Replacing residues in a minibinder against 6-carboxy-5,6,7,8-tetrahydropterin synthase

The target is 6-carboxy-5,6,7,8-tetrahydropterin synthase from Lactobacillales.

Target sequence: MIITKTFSFDMAHMLDGHDGKCNNLHGHTYQLKVALQGNVCQTGAKSGMIRDYGDIKQCVKMTILDFFDHAFVYDETREIERQIATLLANDGRKIYRLTKRTTAENISQVIFRLLKSHMPELTYIELFETQSSSCIYGEVDEK

Starting binder sequence: QRPLQGLGTVEQYEKMVAAAKAVGLRGKPSYRFIHDVVRKLPANRPSTDEEVDERIRRQARLQ

Predicted structure:
């Protein structure tokens, strides 16, 4: 049995060094699906649940959405991306620093590992960069 | 005047989670403690392990 919950957030980025259009600054409205699997709780106020949907919502909000939504996400190893992030941060704008290129694959790994730290029941996430393009990253990929 | 905080390094986050477990949160979810730590770290540069450890200790005293 798997339960899921879906979220949305906007980020802007570039893929410095990319040989196509993604080398330009652009944005996506990401959709994030989180998928939990585990034992159904047998007792107490949360009986009949793997995890309360309200707790899933607060965990994702406080771990992911509050930091990602409307941010410029950037690769710290790229000089131009750091320069843009510094300019934005100095003007009080929201940024998010990664240690790698800001591909859907790398962002998905970050999201999964951050959320897994709080939700042992998390089995995978799915990150949609567009309606037709997604990355699934989960516990099976950690091996 | 501090910039908004962001976290891009998973390893520092995992260290924060381990420290939050050691602190004992009296029934509060750990993600609330970590949120309050991370939002006070610089967003546009890596924090040192010492800065993270000190921020964790300060946050723990507020619990």
């Amino acid at each position: 049995m798997i339960i899921t919950k879906t979220f949305s957030f906007d980020m802007a980025h570039m893929l410095d060094g990319h040989d196509g259009k993604c080398n330009n600054l652009h944005g996506h409205t990401y959709q994030l699906k989180v998928a939990l699997q585990g034992n159904v709780c047998q007792t107490g106020a949360k009986s009949g649940m793997i995890r309360d949907y309200g707790d899933i919502k607060q965990c994702v909000k406080m771990t992911i959405l509050d930091f990602f939504d409307h941010a410029f996400v950037y690769d710290e190893t790229r000089e131009i991306e750091r320069q843009i992030a510094t300019l934005l941060a100095n003007d009080g704008r929201k940024i998010y620093r990664l240690t790698k290129r800001t591909t859907a694959e790398n962002i998905s790994q970050v999201i999964f590992r951050l959320l897994k730290s709080h939700m042992p029941e998390l089995t995978y996430i799915e990150l949609f960069e567009t309606q037709s393009s997604s990355c699934i990253y989960g516990e099976v990929d950690e091996k | 005047q501090r910039p908004l905080q962001g976290l891009g390094t998973v390893e520092q986050y995992e260290k924060m989670v381990a420290a939050a477990k050691a602190v004992g949160l009296r029934g509060k979810p750990s993600y609330r403690f970590i949120h309050d730590v991370v939002r006070k770290l610089p967003a546009n540069r890596p924090s040192t392990d010492e800065e993270v450890d000190e921020r964790i200790r300060r946050q723990a005293r507020l619990q």

All structures and binding effects here are model predictions, and experiments might show something different.

In the first mutant, R26E with K28R, the binder's predicted hold on the target is stronger. Neither position, one in a loop and the other in helix 2, touches the target steadily before or after. The backbone of binder Y31 gains a hydrogen bond to target H118, but the contacts do not explain how the replacements help. Both are carried forward in the best design so far.

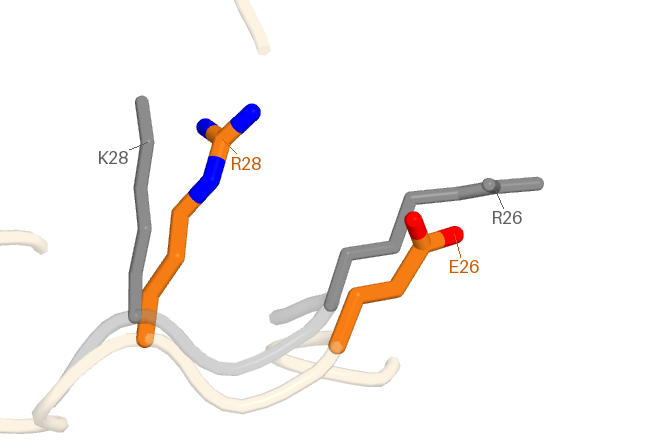
R26E and K28R, with no target residue near enough to draw; close-ups show old side chains in gray, new ones in orange and target residues in blue. Dashes in these pictures mark polar contacts in a single prediction; the text follows the consensus of the predictions, so the two can differ.

For the binder carrying P3A, L4A and Y13F, predicted association is strongly disfavored relative to the best design so far. In the N-terminal loop, P3 rests against target R93 and K94, and L4 against D66 and F67; the small alanines lose these contacts. In helix 1, F13 still meets target L114 and H118 but lacks the hydroxyl for a hydrogen bond to H118. Any of these losses could matter, and the mutant is dropped.

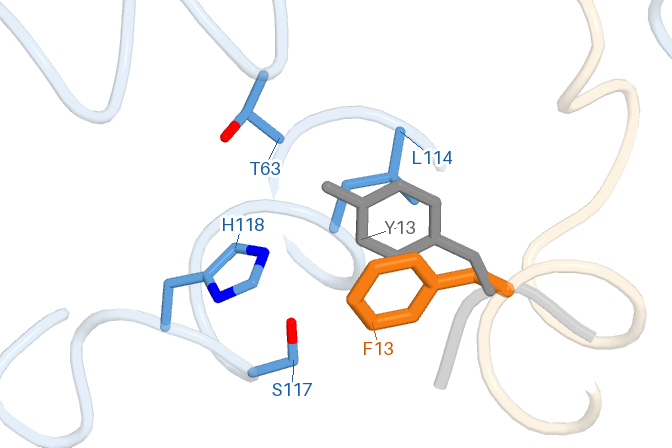
Y13F with target T63, L114, S117 and H118.

With E14I, V38L and A43Y, the binder is predicted to grip the target far worse. It has no reliable placement, so only the old contacts offer clues. Isoleucine cannot reproduce the salt bridge from E14 in helix 1 to target R113. The larger leucine and tyrosine may also crowd the places where V38 meets target F67 and A43 meets target I95. None is kept.

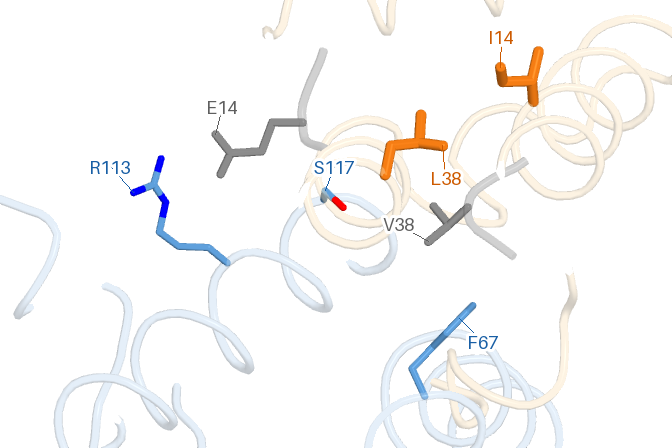
E14I and V38L overlaid on the earlier pose, with target F67, R113 and S117.

After E14S and H35D, predicted binding falls sharply, and the binder's position is uncertain. Serine gives up the charge that pairs with target R113. In helix 2, H35 lies against target M62, D66 and F67 and hydrogen-bonds to D66, so aspartate would remove a ring and put one acid beside another. The pair is rejected.

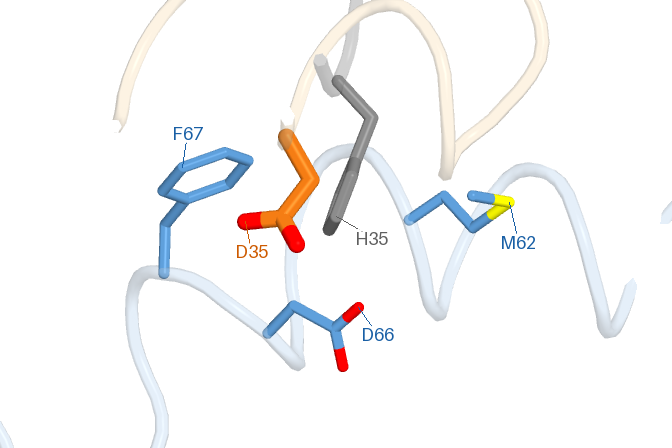
H35D overlaid on the earlier pose, with target M62, D66 and F67.

The mutant with Q5L, Y31H and I34R is expected to bind much more loosely, with no dependable pose. Binder Q5 only grazes target F67, but Y31 in helix 2 spreads across target D55, Q58, C59, M62 and H118, and I34 also leans on H118. A smaller ring and a charge in place of a hydrocarbon may disrupt that close fit. All three are discarded.

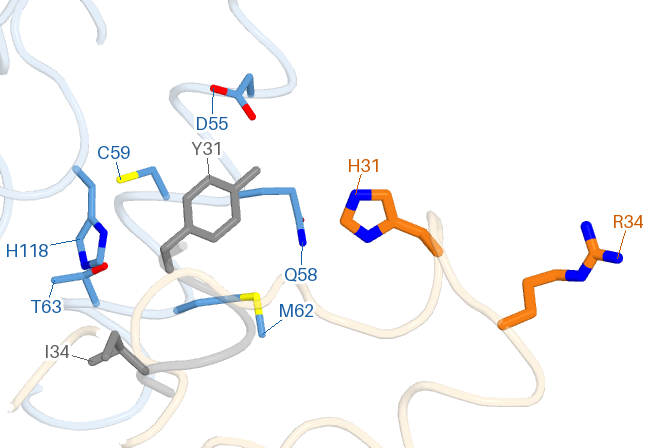
Y31H and I34R overlaid on the earlier pose, with target D55, Q58, C59, M62, T63 and H118.

In the V17I and P46D mutant, the predicted hold is far weaker, and the binder finds no convincing position. V17 in helix 1 fits against target S117 and H118, perhaps with little room for another carbon. Loop residue P46 rests on target R97, and although aspartate could attract arginine, it gives up proline's rigid ring. Neither is retained.

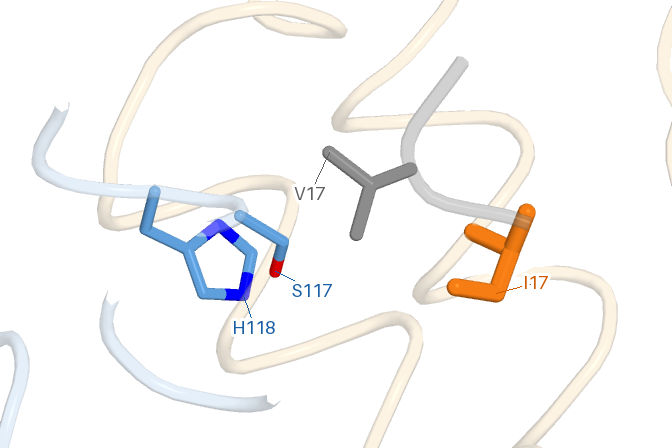
V17I overlaid on the earlier pose, with target S117 and H118.

For the binder carrying Y13T, R32Y and R39S, predicted association is much less favorable, and the pose is unresolved. Threonine is probably too short to match the contacts of Y13 with target L114 and H118. In helix 2, R32 lies along target M62 and R39 along target F67, and both replacements remove a long, flexible chain. This mutant is set aside.

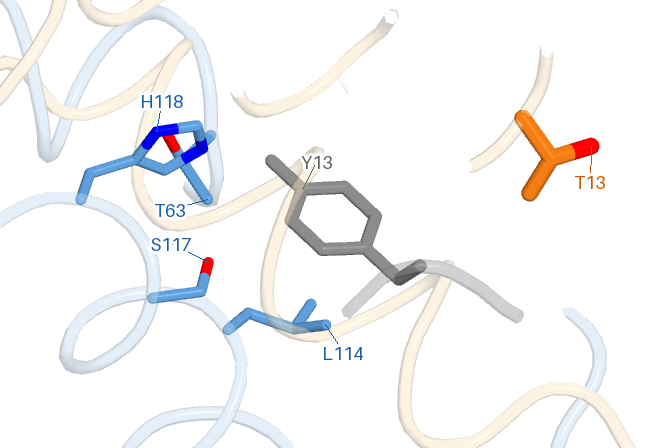
Y13T overlaid on the earlier pose, with target T63, L114, S117 and H118.

With K15R, S30V and V38I, the binder is predicted to grip far better. Position 15 makes no steady contact either way. In helix 2, V30 gives up serine's hydrogen bond to target H118, while I38 keeps the hydrophobic contact with target F67. Binder Y31 loses its hydrogen bonds to target D55 and H118, but the N-terminal loop gains some: Q5 to the backbone of target R93 and I95, and G6 backbone to backbone with I95.

This anchoring along a target strand may explain the gain, though no single replacement can take the credit. All three join the best design so far.

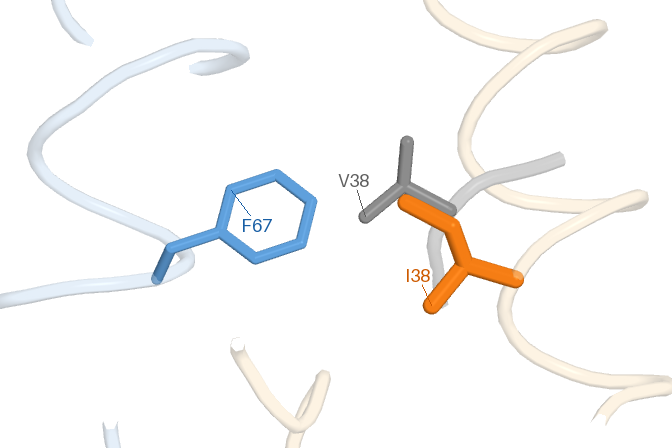
V38I with target F67.

After L7V and G8A, predicted binding is essentially unchanged. In the N-terminal loop, L7 touches target I95 and R97; the shorter valine loses I95 but still meets R97 and keeps the backbone hydrogen bond to it. A8 loses only a glancing touch on R97. A smaller hydrophobic residue seems adequate at position 7, but without a gain neither is adopted.

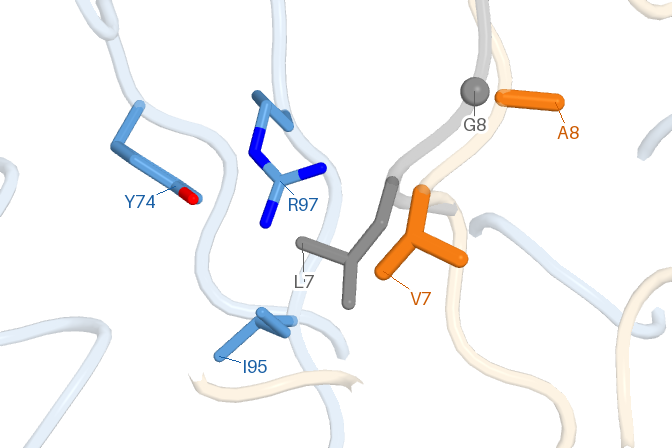
L7V and G8A with target Y74, I95 and R97.

The mutant with P3E and L4M is expected to bind more loosely. E3 adds a salt bridge to target K94, and M4 still meets target F67. However, binder L7 loses target I95, and binder Y13 and K21 lose hydrogen bonds to target T63 and the S117 backbone. An exposed charge pair may not repay these losses or the loss of proline's stiffness, and the mutant is dropped.

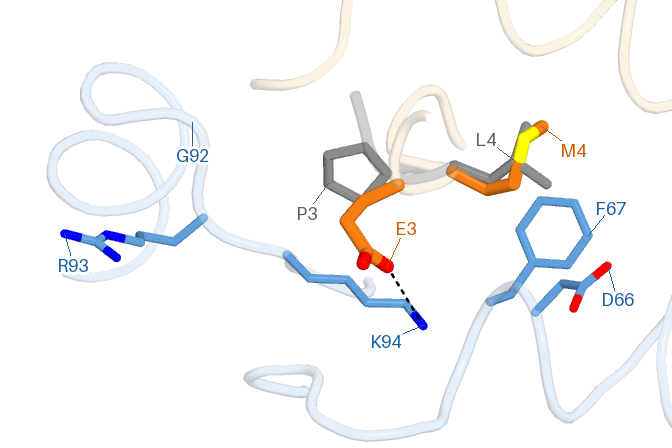
P3E and L4M with target D66, F67, G92, R93 and K94.

In the L4F and L7Q mutant, the predicted hold is far weaker. F4 reaches target D66 and K94 as well as F67, while polar Q7 keeps the backbone hydrogen bond to target R97 but stops nestling against I95 and R97. Helix 1 also loses contacts with target T63, S117 and H118. The ring's wider reach apparently does not compensate, and neither replacement stays.

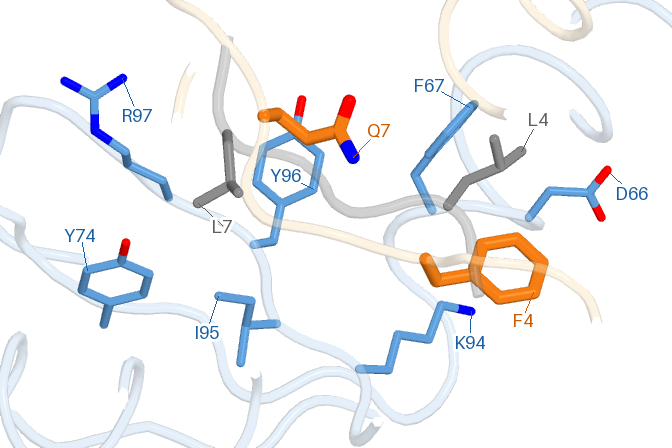
L4F and L7Q with target D66, F67, Y74, K94, I95, Y96 and R97.

For the binder carrying R28Y and N44F, association is predicted to be strongly disfavored. R28 in helix 2 now lies along target Q58 and M62, whereas tyrosine meets only M62. In the loop after that helix, phenylalanine cannot make the hydrogen bond from N44 to target N90 and merely brushes the surface. The binder shifts, and G6 loses its backbone pairing with target I95 and R97. The pair is rejected.

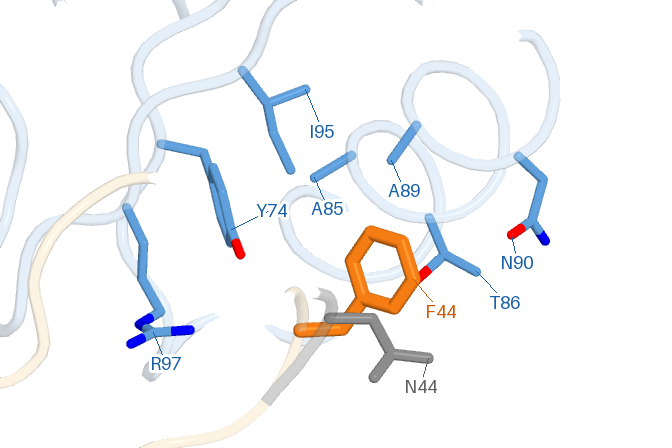
N44F with the old binder overlaid on the new pose, near target T86, A89 and N90.

With E14R and K21H, both in helix 1, the modelled grip is worse. R14 puts a positive charge near target R113 in place of a salt bridge, and binder E11 loses its bridge to R113 too. The shorter H21 drops lysine's hydrogen bond to the backbone of target S117. Charge repulsion and reduced reach are both plausible causes, and neither replacement is kept.

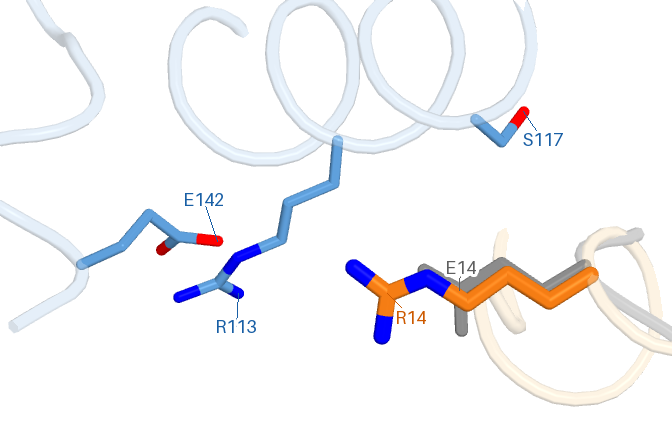
E14R with target R113, S117 and E142.

After L4Q and Q5N, predicted binding is reduced. Q4 still meets target F67, and N5 still hydrogen-bonds to the backbone of target R93 and I95. Yet binder G6 loses its pairing with I95 and R97, and L7 moves from I95 to F67. The more polar Q4 or the shorter N5 may pull the loop out of line with the strand, and the mutant is discarded.

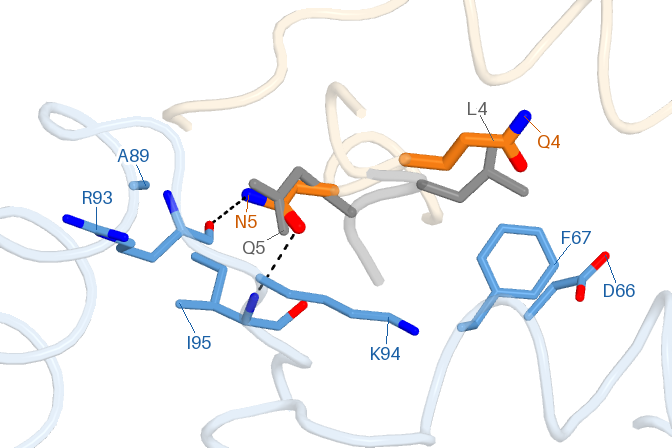
L4Q and Q5N with target D66, F67, A89, R93, K94 and I95.

The mutant with E14Q, R28K and I38G is expected to bind much more loosely. K28 preserves the contacts with target Q58 and M62, but neutral Q14 forms no salt bridge with target R113. G38 has no side chain to cover target F67 and may also destabilize helix 2. Binder Q5 and G6 lose hydrogen bonds to the target backbone as well. None is carried forward.

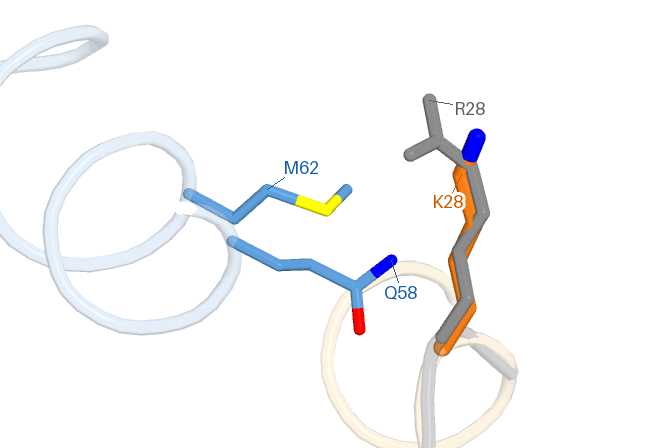
R28K with target Q58 and M62.

In the Y13H and R32T mutant, the predicted hold is about the same. H13 loses target T63 but keeps a ring against L114 and H118 and a hydrogen bond to H118, which may be what this position needs. Position 32 only skims target M62 either way. Binder E11 and E14 lose their salt bridges to target R113, suggesting that these are not indispensable. The best design so far stands.

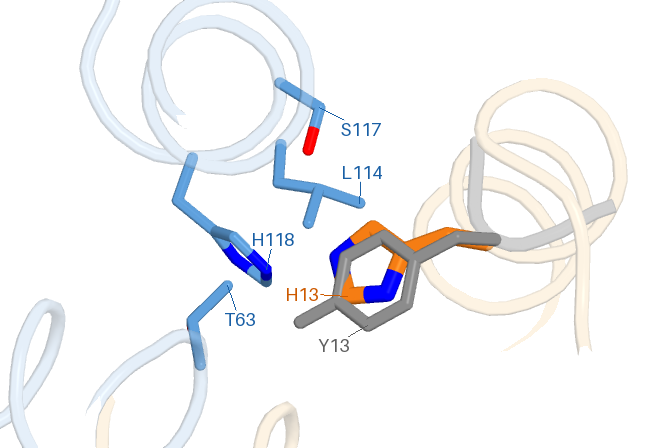
Y13H with target T63, L114, S117 and H118.

For the binder carrying E26R, R28L and I38V, predicted association is on par with the best design so far. Position 26 remains out of contact, L28 keeps target Q58 but loses M62, and V38 still meets target F67. Valine's return at no apparent cost suggests that V38I alone does not account for the earlier large gain. These replacements are not adopted.

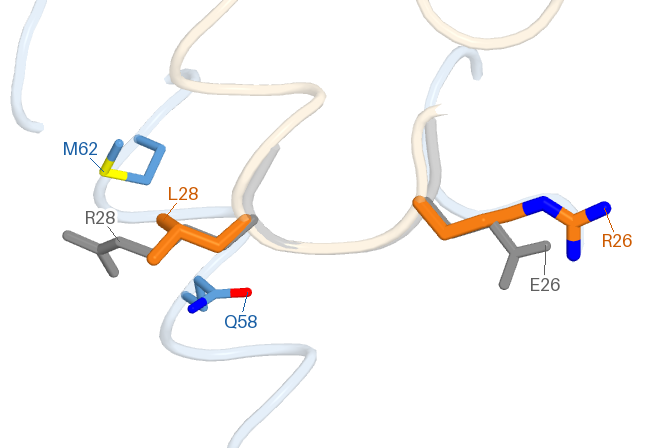
E26R and R28L with target Q58 and M62.

With L4Y and L7E, the binder is predicted to grip far worse. Y4 leaves target F67 for K94 and I95, while E7 trades I95 and R97 for Y96, moving its backbone hydrogen bond there too. Binder Q5 loses its bonds to the backbone of target R93 and I95. The loop appears to slip out of register with the strand, and the pair is rejected.

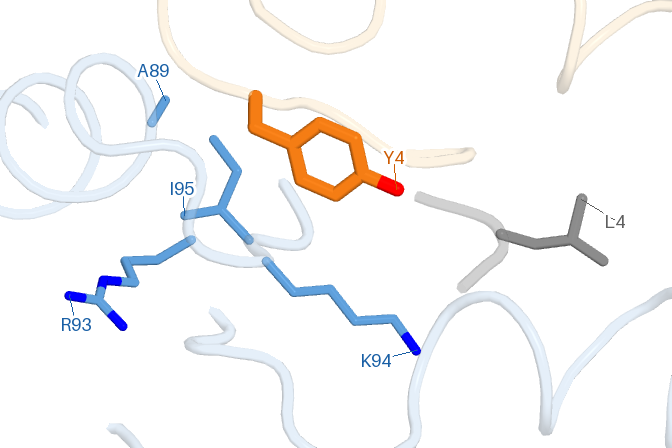
L4Y with the old binder overlaid on the new pose, near target A89, R93, K94 and I95.

After Q5S and N44Y, predicted binding drops steeply, and the binder cannot be placed reliably. Serine may be too short to bridge the backbone of target R93 and I95 as Q5 does. Tyrosine replaces the small amide that hydrogen-bonds to target N90 with a bulky ring. Neither is retained.

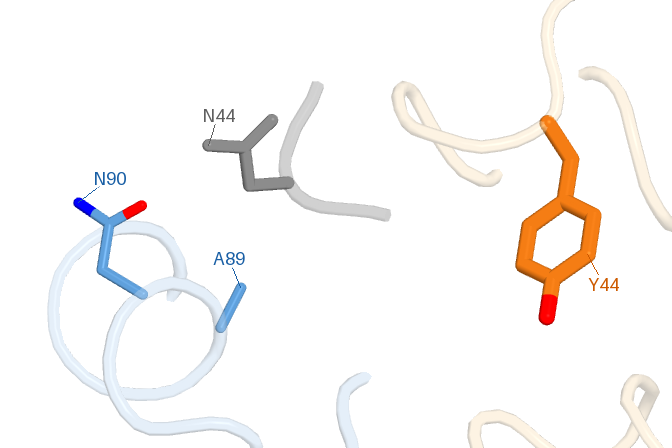
N44Y overlaid on the earlier pose, with target A89 and N90.

The best design overall carries K15R, R26E, K28R, S30V and V38I. It is predicted to bind far better than the starting binder, and its interface is modelled with confidence.

Final binder sequence: QRPLQGLGTVEQYERMVAAAKAVGLEGRPVYRFIHDVIRKLPANRPSTDEEVDERIRRQARLQ

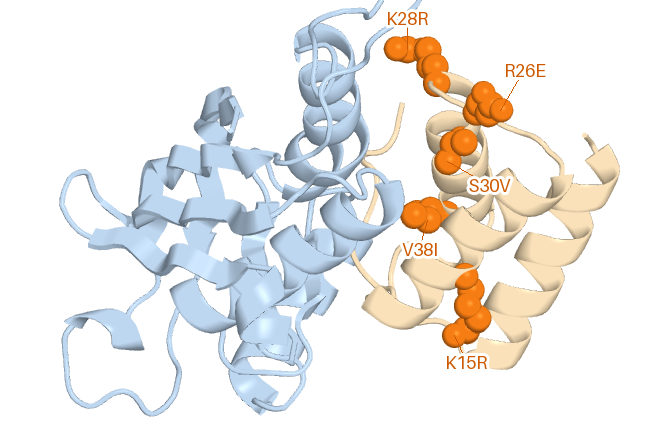
The final complex, with the target in pale blue, the binder in pale orange and side chains that differ from the start as orange spheres.

Because the replacements come in groups, the lessons for individual positions are inferences. The predictions favor an N-terminal loop held against the target from R93 to R97. That means keeping binder P3 by target K94, leucine at 4 against F67, glutamine at 5 reaching the target backbone, G6 paired with I95 and R97, and leucine or valine at 7. Mutants with aromatic residues at 4 or polar ones at 7 fare poorly.

In helix 1, the predictions favor a ring that can hydrogen-bond at position 13, tyrosine or histidine, against target L114 and H118, with valine at 17 and lysine at 21 near S117. Glutamate at 14 is the safest partner for target R113, even though its salt bridge can lapse. In helix 2, they favor Y31 and H35 over the surface around target M62, and valine or isoleucine at 38 against F67, followed by N44 at target N90 and P46 at R97. Binder positions 26, 28 and 32 appear more forgiving. The changes to avoid are an acid facing target D66, a positive charge facing R113, a bulky ring at binder position 44, and anything that strips the hydrophobic cover from F67 or pulls the loop off its strand.